Interviewer: What surface does this antibody Fv cover on its target, a DUF3568 domain-containing protein from Emticicia?

The target sequence is: MKKLCNLFLISALGLVFFSSCENKGDISISHSETHDLYKFTARYPERFTKEVQQYLDEELENESDFSFENARLDADMVLDNKMAFYIRMYPGSLKIEMDKTKNSYENYARMKKMGEGLGKILKDENQ

The starting design is: VH: QVQLQESGPGLVKPSQTLSLTCSFSGFSLSNIFIAVGWIRQPSGKGLEWLAHINSRGNANYNPSLKSRLTISKDTSKNQVSLKITSVTAADTAVYFCARESAVFGEIRSWGQGTLVTVSS VL: DIQMTQSTSSLSASVGDRVTITCRASQSVSFALNWYQQKPGKAVKLLIYWASTLKSGVPSRFSGSGSGTDYTLTISSLQQEDFATYFCQQSYDDAYTFGQGTKLEIK

The two are predicted to dock like this:
Amino acid sequence: MKKLCNLFLISALGLVFFSSCENKGDISISHSETHDLYKFTARYPERFTKEVQQYLDEELENESDFSFENARLDADMVLDNKMAFYIRMYPGSLKIEMDKTKNSYENYARMKKMGEGLGKILKDENQ
Amino acid sequence: QVQLQESGPGLVKPSQTLSLTCSFSGFSLSNIFIAVGWIRQPSGKGLEWLAHINSRGNANYNPSLKSRLTISKDTSKNQVSLKITSVTAADTAVYFCARESAVFGEIRSWGQGTLVTVSS
Amino acid sequence: DIQMTQSTSSLSASVGDRVTITCRASQSVSFALNWYQQKPGKAVKLLIYWASTLKSGVPSRFSGSGSGTDYTLTISSLQQEDFATYFCQQSYDDAYTFGQGTKLEIK
């Protein structure tokens, strides 16, 4: 089942609600963004779980002793570079929520690039 | 520990095709978040990115050289190859193989490089 | 193509100095800017990616900053082993490009 949806909502308070979702076979990718909040959700075949975890380890470059490999998470995190986000991660499932007011624009842009790139790469898996 | 090693002819005559092979270890090109690319450096000059290929065989090329470049992979052998047709003295350089992030594009690991000289 | 310019091709400094190397892009690269160190006889080494993220194992005296078109690499206290050529690279579009390089020489 393939479904691509986009939602644009602008409130009287100037808040912009932007939602994008994409389904392709066993893969479901959703982005959602308001003025203060960025959300990313991915569902994918469990066989990609290790690669997704390694991708997060590599691109987030966390210097602490924490690793996303073999992790099951439902937690708020703050990385060494002060990137702050909520993460929920299980085999075949990833959700990230980032409060943009608690993050630099650079860290927000990095998280957004990471989520969009992960979605593009996973989508191409079925072609 | 990631390692990449370039193999090439050393000397190529003008108008011939230059063929390079990268053999790597410590990662697999079956990983969807990895790409393998080629960069070159003429003596005493800067770096020029040439091409990369990802796990699915999708490639991007330096636009100024695209008509002369072909990149290919053999995932089971952990190898990536580059061909450059119709070489001239301007193609004399050290050629590097490299492991890239398929998403962010930083070049996380480089081989030591192999010198290719184009000369009569 | 996005052209990357390192306006300084060679820079002399002493051990202990603070050194700044600049890189300018012909258009915004939105933090997709990486820094590399090249020494003779050694593999090229990634120092910083995404403008300011320090690669694991790189000394903390290295830092990066910038946005849009203008980026910098800073070495807060130059060490003897930092004698090298430094390159910036954009990975914003599908055709990566490098700056010309800045050779750092120790006085």
């Amino acid at each position: 089942m393939k479904k691509l949806c986009n939602l644009f909502l602008i409130s009287a308070l100037g808040l912009v609600f932007f939602s994008s979702c994409e389904n392709k076979g066993d893969i479901s990718i959703s982005h959602s963004e308001t003025h203060d909040l960025y959300k990313f959700t991915a569902r994918y075949p469990e066989r990609f779980t290790k690669e997704v975890q390694q991708y997060l380890d590599e691109e987030l470059e966390n210097e602490s002793d924490f690793s996303f490999e073999n992790a099951r998470l439902d937690a708020d995190m703050v990385l060494d570079n002060k990137m702050a986000f909520y993460i929920r991660m299980y085999p075949g499932s990833l959700k990230i929520e980032m409060d943009k007011t608690k993050n630099s624009y650079e860290n927000y842009a990095r998280m957004k690039k990471m989520g969009e790139g992960l979605g593009k790469i996973l989508k191409d898996e079925n072609q | 520990q990631v390692q990449l090693q370039e193999s090439g002819p050393g000397l190529v005559k003008p108008s011939q095709t230059l063929s390079l092979t990268c053999s790597f270890s410590g990662f697999s090109l079956s990983n969807i978040f990895i790409a393998v690319g080629w960069i070159r450096q003429p003596s005493g000059k800067g770096l020029e990115w040439l091409a990369h290929i990802n796990s699915r065989g999708n490639a991007n090329y330096n636009p100024s050289l695209k008509s002369r470049l072909t990149i290919s992979k053999d995932t089971s052998k952990n190898q990536v190859s580059l061909k450059i047709t119709s070489v001239t003295a301007a193609d004399t350089a050290v050629y590097f193989c490299a492991r890239e992030s398929a998403v962010f594009g930083e070049i996380r690991s480089w081989g030591q490089g192999t010198l290719v000289t184009v000369s009569s | 193509d996005i052209q990357m310019t390192q306006s300084t091709s060679s820079l002399s400094a002493s051990v202990g100095d603070r050194v700044t190397i600049t890189c300018r892009a012909s258009q915004s690269v939105s933090f997709a800017l990486n820094w590399y160190q090249q020494k003779p006889g050694k593999a090229v080494k990634l120092l910083i990616y995404w403008a300011s993220t320090l690669k694991s194992g790189v000394p903390s005296r290295f830092s990066g900053s910038g946005s849009g078109t203008d980026y910098t690499l800073t070495i807060s206290s130059l060490q003897q082993e930092d004698f090298a050529t430094y390159f910036c690279q954009q990975s914003y579009d599908d055709a990566y490009t490098f700056g010309q390089g800045t050779k750092l020489e120790i006085k």

Designer: A mostly helical face, where hydrophobic side chains lie among charged ones, many of them glutamates. All structures and binding effects here are predictions, not measurements, and may be mistaken. Numbering is sequential along each chain; antibody residues are marked heavy or light, and unmarked ones are the target's.

Interviewer: How does the first candidate, heavy R56Y/F104H, fare?

Designer: It is predicted to bind worse than the start. In CDR-H3, heavy F104 lies against E59, R110, K113 and M114; histidine hydrogen-bonds to Y55 and E59 but leaves R110. The CDR-H2 tyrosine stays against D124 and E125. Either change could be responsible.

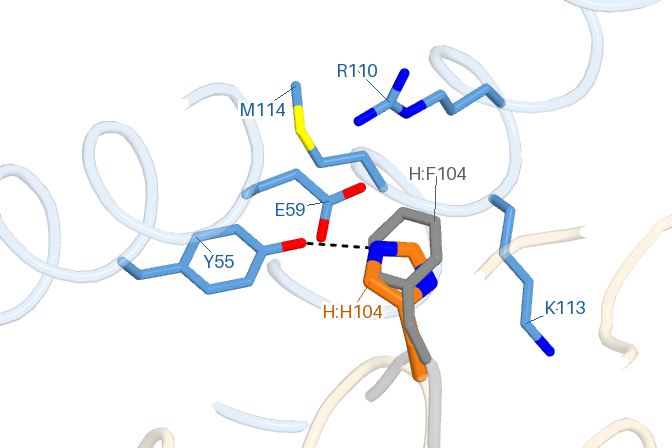
Heavy F104H, old side chain gray and new orange, with target Y55, E59, R110, K113 and M114 in blue. These views use one predicted model apiece and draw its polar contacts as dashes; the description keeps to bonds found in a majority of the models.

Interviewer: And heavy I32L/light F31N?

Designer: It is strongly disfavored by the calculation. The CDR-H1 leucine still touches F48 and I121, but asparagine in CDR-L1 gives up the ring's contacts with Y105, E106 and A109. That loss seems the likelier cause.

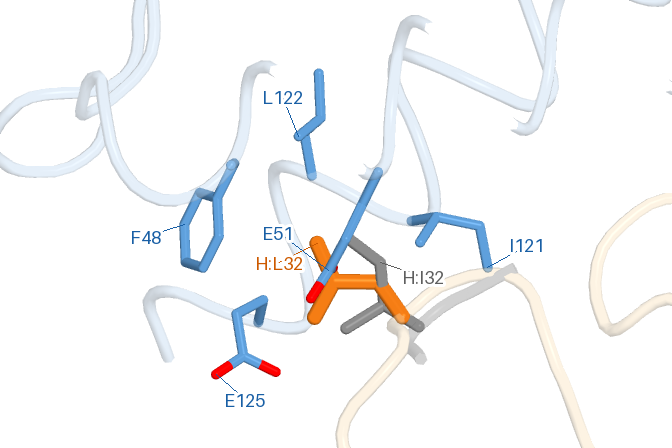
Heavy I32L with target F48, E51, I121, L122 and E125.

Interviewer: What about heavy I32L/light S56D?

Designer: It is superior by the score and becomes the incumbent. Leucine retains F48 and I121. The CDR-L2 aspartate keeps a backbone hydrogen bond to E61 and now rests against it, despite their like charges. The contacts offer no clear explanation, and neither change can be credited alone.

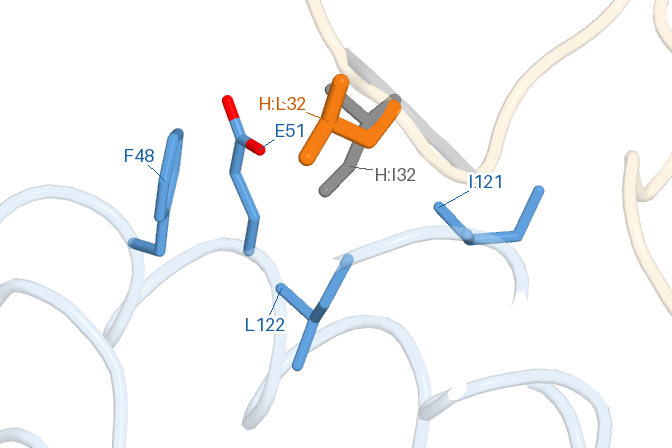
Heavy I32L with target F48, E51, I121 and L122.

Interviewer: What does heavy F104Y do on that background?

Designer: It is computed to be unfavorable. Tyrosine keeps most of the ring's neighbors and hydrogen-bonds to the R110 backbone, but loses Y55. Together with the histidine candidate, this suggests a site where polar groups fail to repay the cost of shedding water.

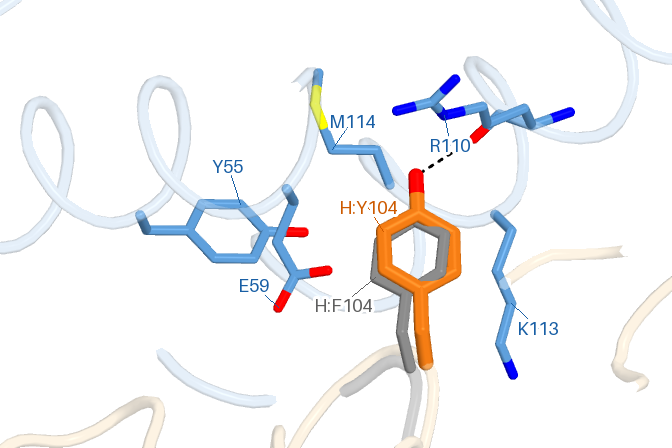
Heavy F104Y with target Y55, E59, R110, K113 and M114.

Interviewer: And heavy F33M/light S52Q?

Designer: That is predicted to bind far worse. Heavy F33, in CDR-H1, nestles among E51, V52, Y55, L118 and I121. Methionine reaches all but E51, while the CDR-L2 glutamine preserves a hydrogen bond to E106. A flexible chain may fill this hydrophobic patch less well than a ring, though the changes are not separated.

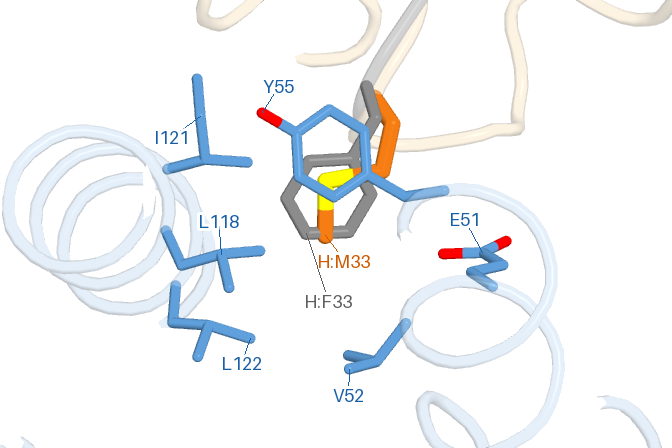
Heavy F33M with target E51, V52, Y55, L118, I121 and L122.

Interviewer: How about heavy R99N?

Designer: It is inferior by the score. This CDR-H3 arginine forms a salt bridge with E58, whereas the shorter, neutral asparagine makes no lasting contact. Light K55 picks up salt bridges to E58 and E61, apparently without making up the difference.

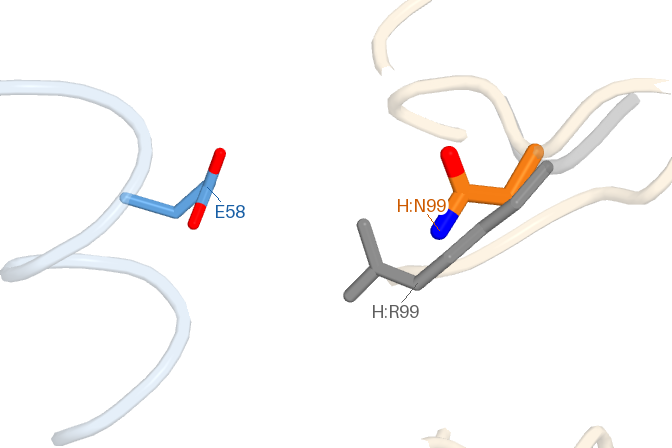
Heavy R99N with target E58.

Interviewer: What happens with light F31K?

Designer: It is predicted to be severely damaging. Phenylalanine covers Y105, E106 and A109, but with lysine the model gives no reliable placement, so new contacts cannot be described. Plausibly this patch needs a broad nonpolar surface more than a countercharge for E106.

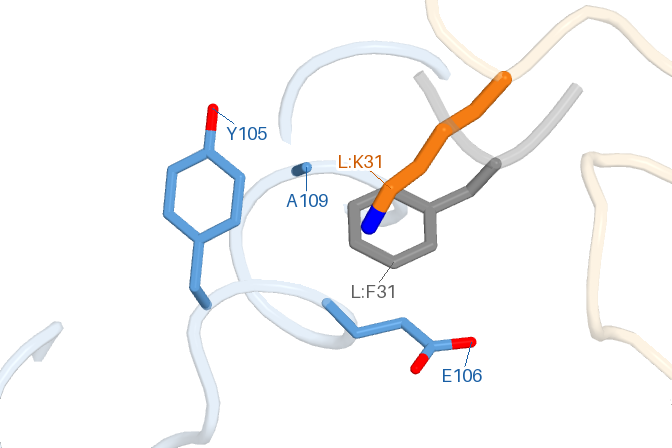
Light F31K with target Y105, E106 and A109.

Interviewer: And heavy R56S/light S52G?

Designer: The pair is predicted to be tolerated, with no real gain, so the incumbent stays. Serine drops the arginine's hydrogen bonds to the backbone of I121, L122 and D124, and glycine drops the one to E106. Those bonds seem to add little, perhaps because water replaces them easily.

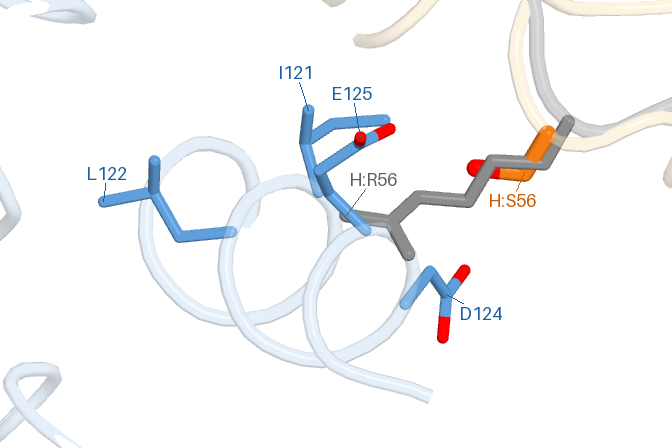
Heavy R56S with target I121, L122, D124 and E125.

Interviewer: What about heavy S30K?

Designer: It is about level by the score and is not kept. Serine and lysine alike only graze E51 from CDR-H1, so the added positive charge finds no firm partner.

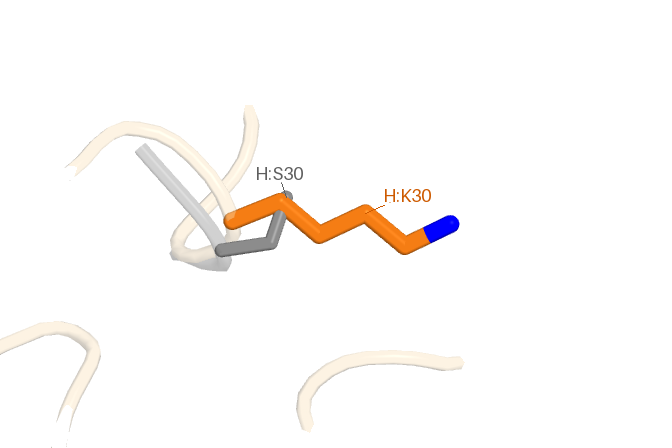
Heavy S30K, with no target residue near enough to draw.

Interviewer: And light A95P?

Designer: It is favored by the calculation and joins the incumbent. Neither residue at this CDR-L3 position makes a stable contact with the target, so contacts do not explain it. Proline restricts the backbone and might steady the loop, but that is conjecture.

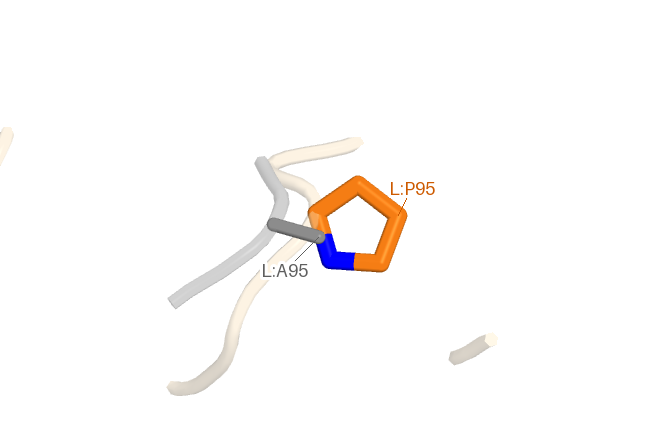
Light A95P, with no target residue near enough to draw.

Interviewer: How does heavy F104N/R108L fare?

Designer: It is computed to be highly unfavorable. Asparagine trades the ring's broad packing for a hydrogen bond to Y55. Leucine, also in CDR-H3, still touches E58 but loses the arginine's bond to that residue's backbone and its salt bridge with E61. Both packing and charge pairing suffer, and either could dominate.

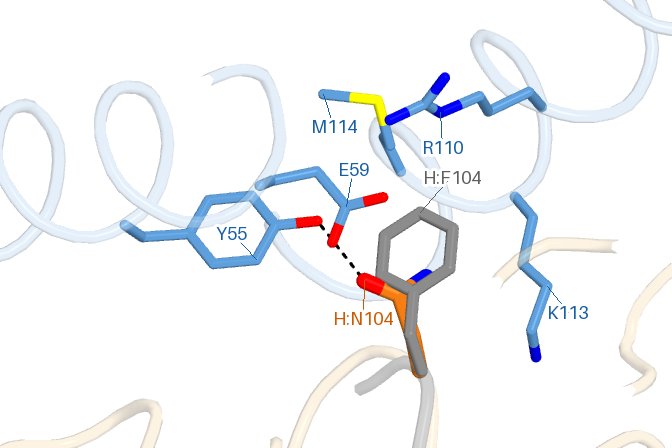
Heavy F104N with target Y55, E59, R110, K113 and M114.

Interviewer: And heavy S30F/N58V?

Designer: The calculation disfavors it. Phenylalanine merely brushes E51, as serine does. In CDR-H2, heavy N58 hydrogen-bonds to D124 and leans on N126, while valine, with no polar group in its side chain, scarcely reaches D124. That may be the cost, though the pairing leaves it uncertain.

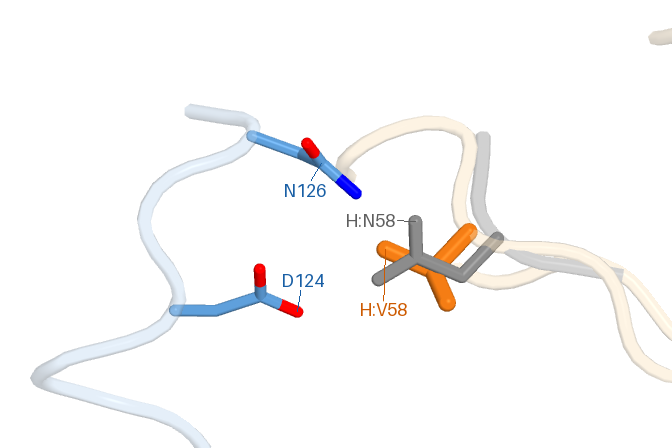
Heavy N58V with target D124 and N126.

Interviewer: What does heavy F33V do?

Designer: It is predicted to bind worse. Valine holds on to Y55 but lets go of E51, V52, L118 and I121. As the methionine candidate also suggests, being hydrophobic seems insufficient here without the ring's size and shape.

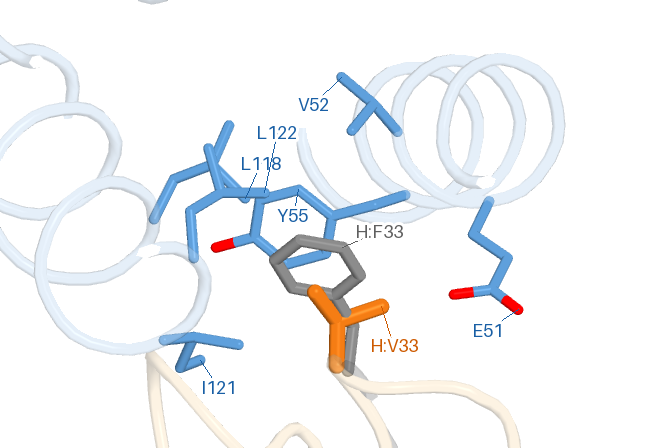
Heavy F33V with target E51, V52, Y55, L118, I121 and L122.

Interviewer: How about heavy N54D/E106Y?

Designer: It is predicted to be advantageous, and both changes carry forward. Heavy E106, in CDR-H3, puts a negative charge beside E59; tyrosine instead lies against E59 and hydrogen-bonds to it. Heavy position 54 goes from skimming D124 to no persistent contact. Relief of repulsion is the likely reason, although the tyrosine is not tested alone.

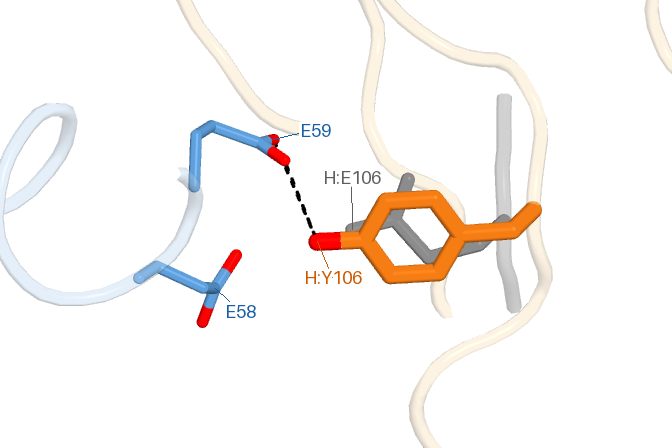
Heavy E106Y with target E58 and E59.

Interviewer: And heavy R56Q/light F31S?

Designer: It is inferior to the new incumbent by the score. Glutamine stays against D124 and E125, with different hydrogen bonds. Serine leaves Y105 and A109 and hardly meets E106. Given the earlier candidates at both positions, the missing light-chain ring is the stronger suspect.

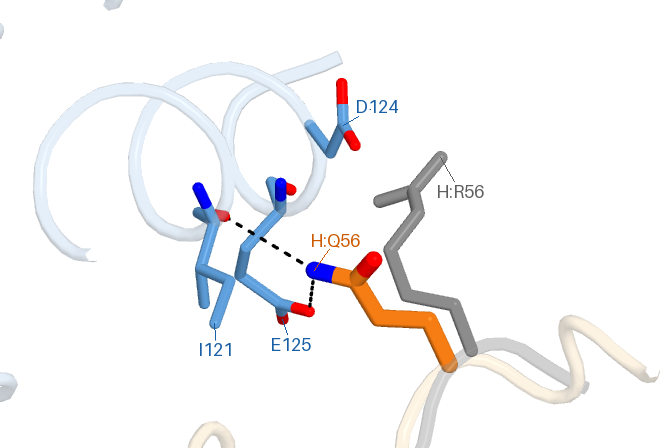
Heavy R56Q with target I121, D124 and E125.

Interviewer: What about light Y49L/S52T?

Designer: It is computed to be roughly neutral, and the incumbent stands. The framework tyrosine hydrogen-bonds to E61 and the E58 backbone, whereas leucine only grazes E61 and R110. Threonine keeps the bond to E106 and adds packing there. Either the tyrosine's bonds matter little or the changes offset each other.

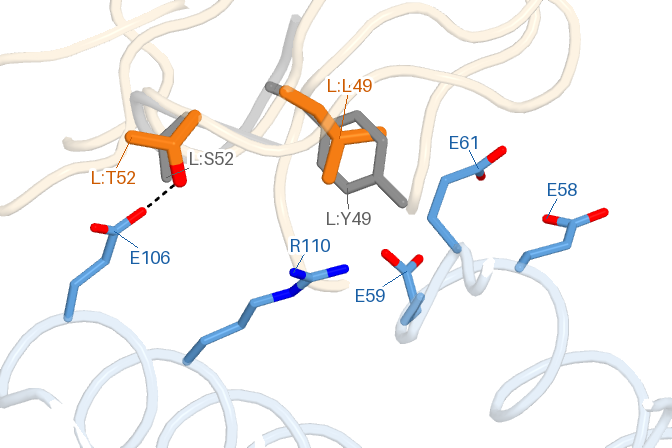
Light Y49L/S52T with target E58, E59, E61, E106 and R110.

Interviewer: Which design comes out best overall?

Designer: The one with heavy I32L/N54D/E106Y and light S56D/A95P. It is predicted to bind far better than the start, and its interface is modelled with confidence.

Its sequence is: VH: QVQLQESGPGLVKPSQTLSLTCSFSGFSLSNLFIAVGWIRQPSGKGLEWLAHIDSRGNANYNPSLKSRLTISKDTSKNQVSLKITSVTAADTAVYFCARESAVFGYIRSWGQGTLVTVSS VL: DIQMTQSTSSLSASVGDRVTITCRASQSVSFALNWYQQKPGKAVKLLIYWASTLKDGVPSRFSGSGSGTDYTLTISSLQQEDFATYFCQQSYDDPYTFGQGTKLEIK

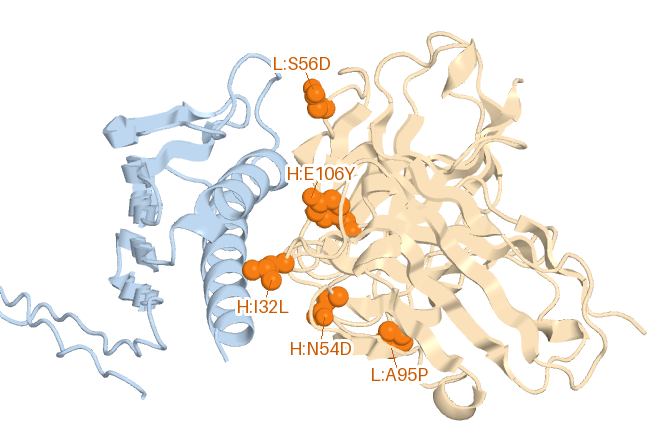
The final complex, target pale blue and antibody pale orange, with side chains that differ from the start as orange spheres.

Interviewer: So what does this target want from a binder?

Designer: The predictions favor phenylalanine at three sites: heavy 33 against Y55, L118 and I121; heavy 104 against E59, R110, K113 and M114; and light 31 against Y105, E106 and A109. Every candidate replacing one of these rings is computed to bind worse, even with tyrosine at heavy 104.

Along the acidic stretch of E58, E59 and E61, they favor arginine at heavy 99 and, on evidence from paired changes, arginine at heavy 108 and a neutral hydrogen-bonding ring at heavy 106. Away from the contacts, they prefer proline at light 95. Heavy 56 and light 49 and 52 appear more forgiving.

They argue against shrinking the rings, trading their packing for hydrogen bonds or removing the CDR-H3 salt bridges, and probably against a negative charge beside E59.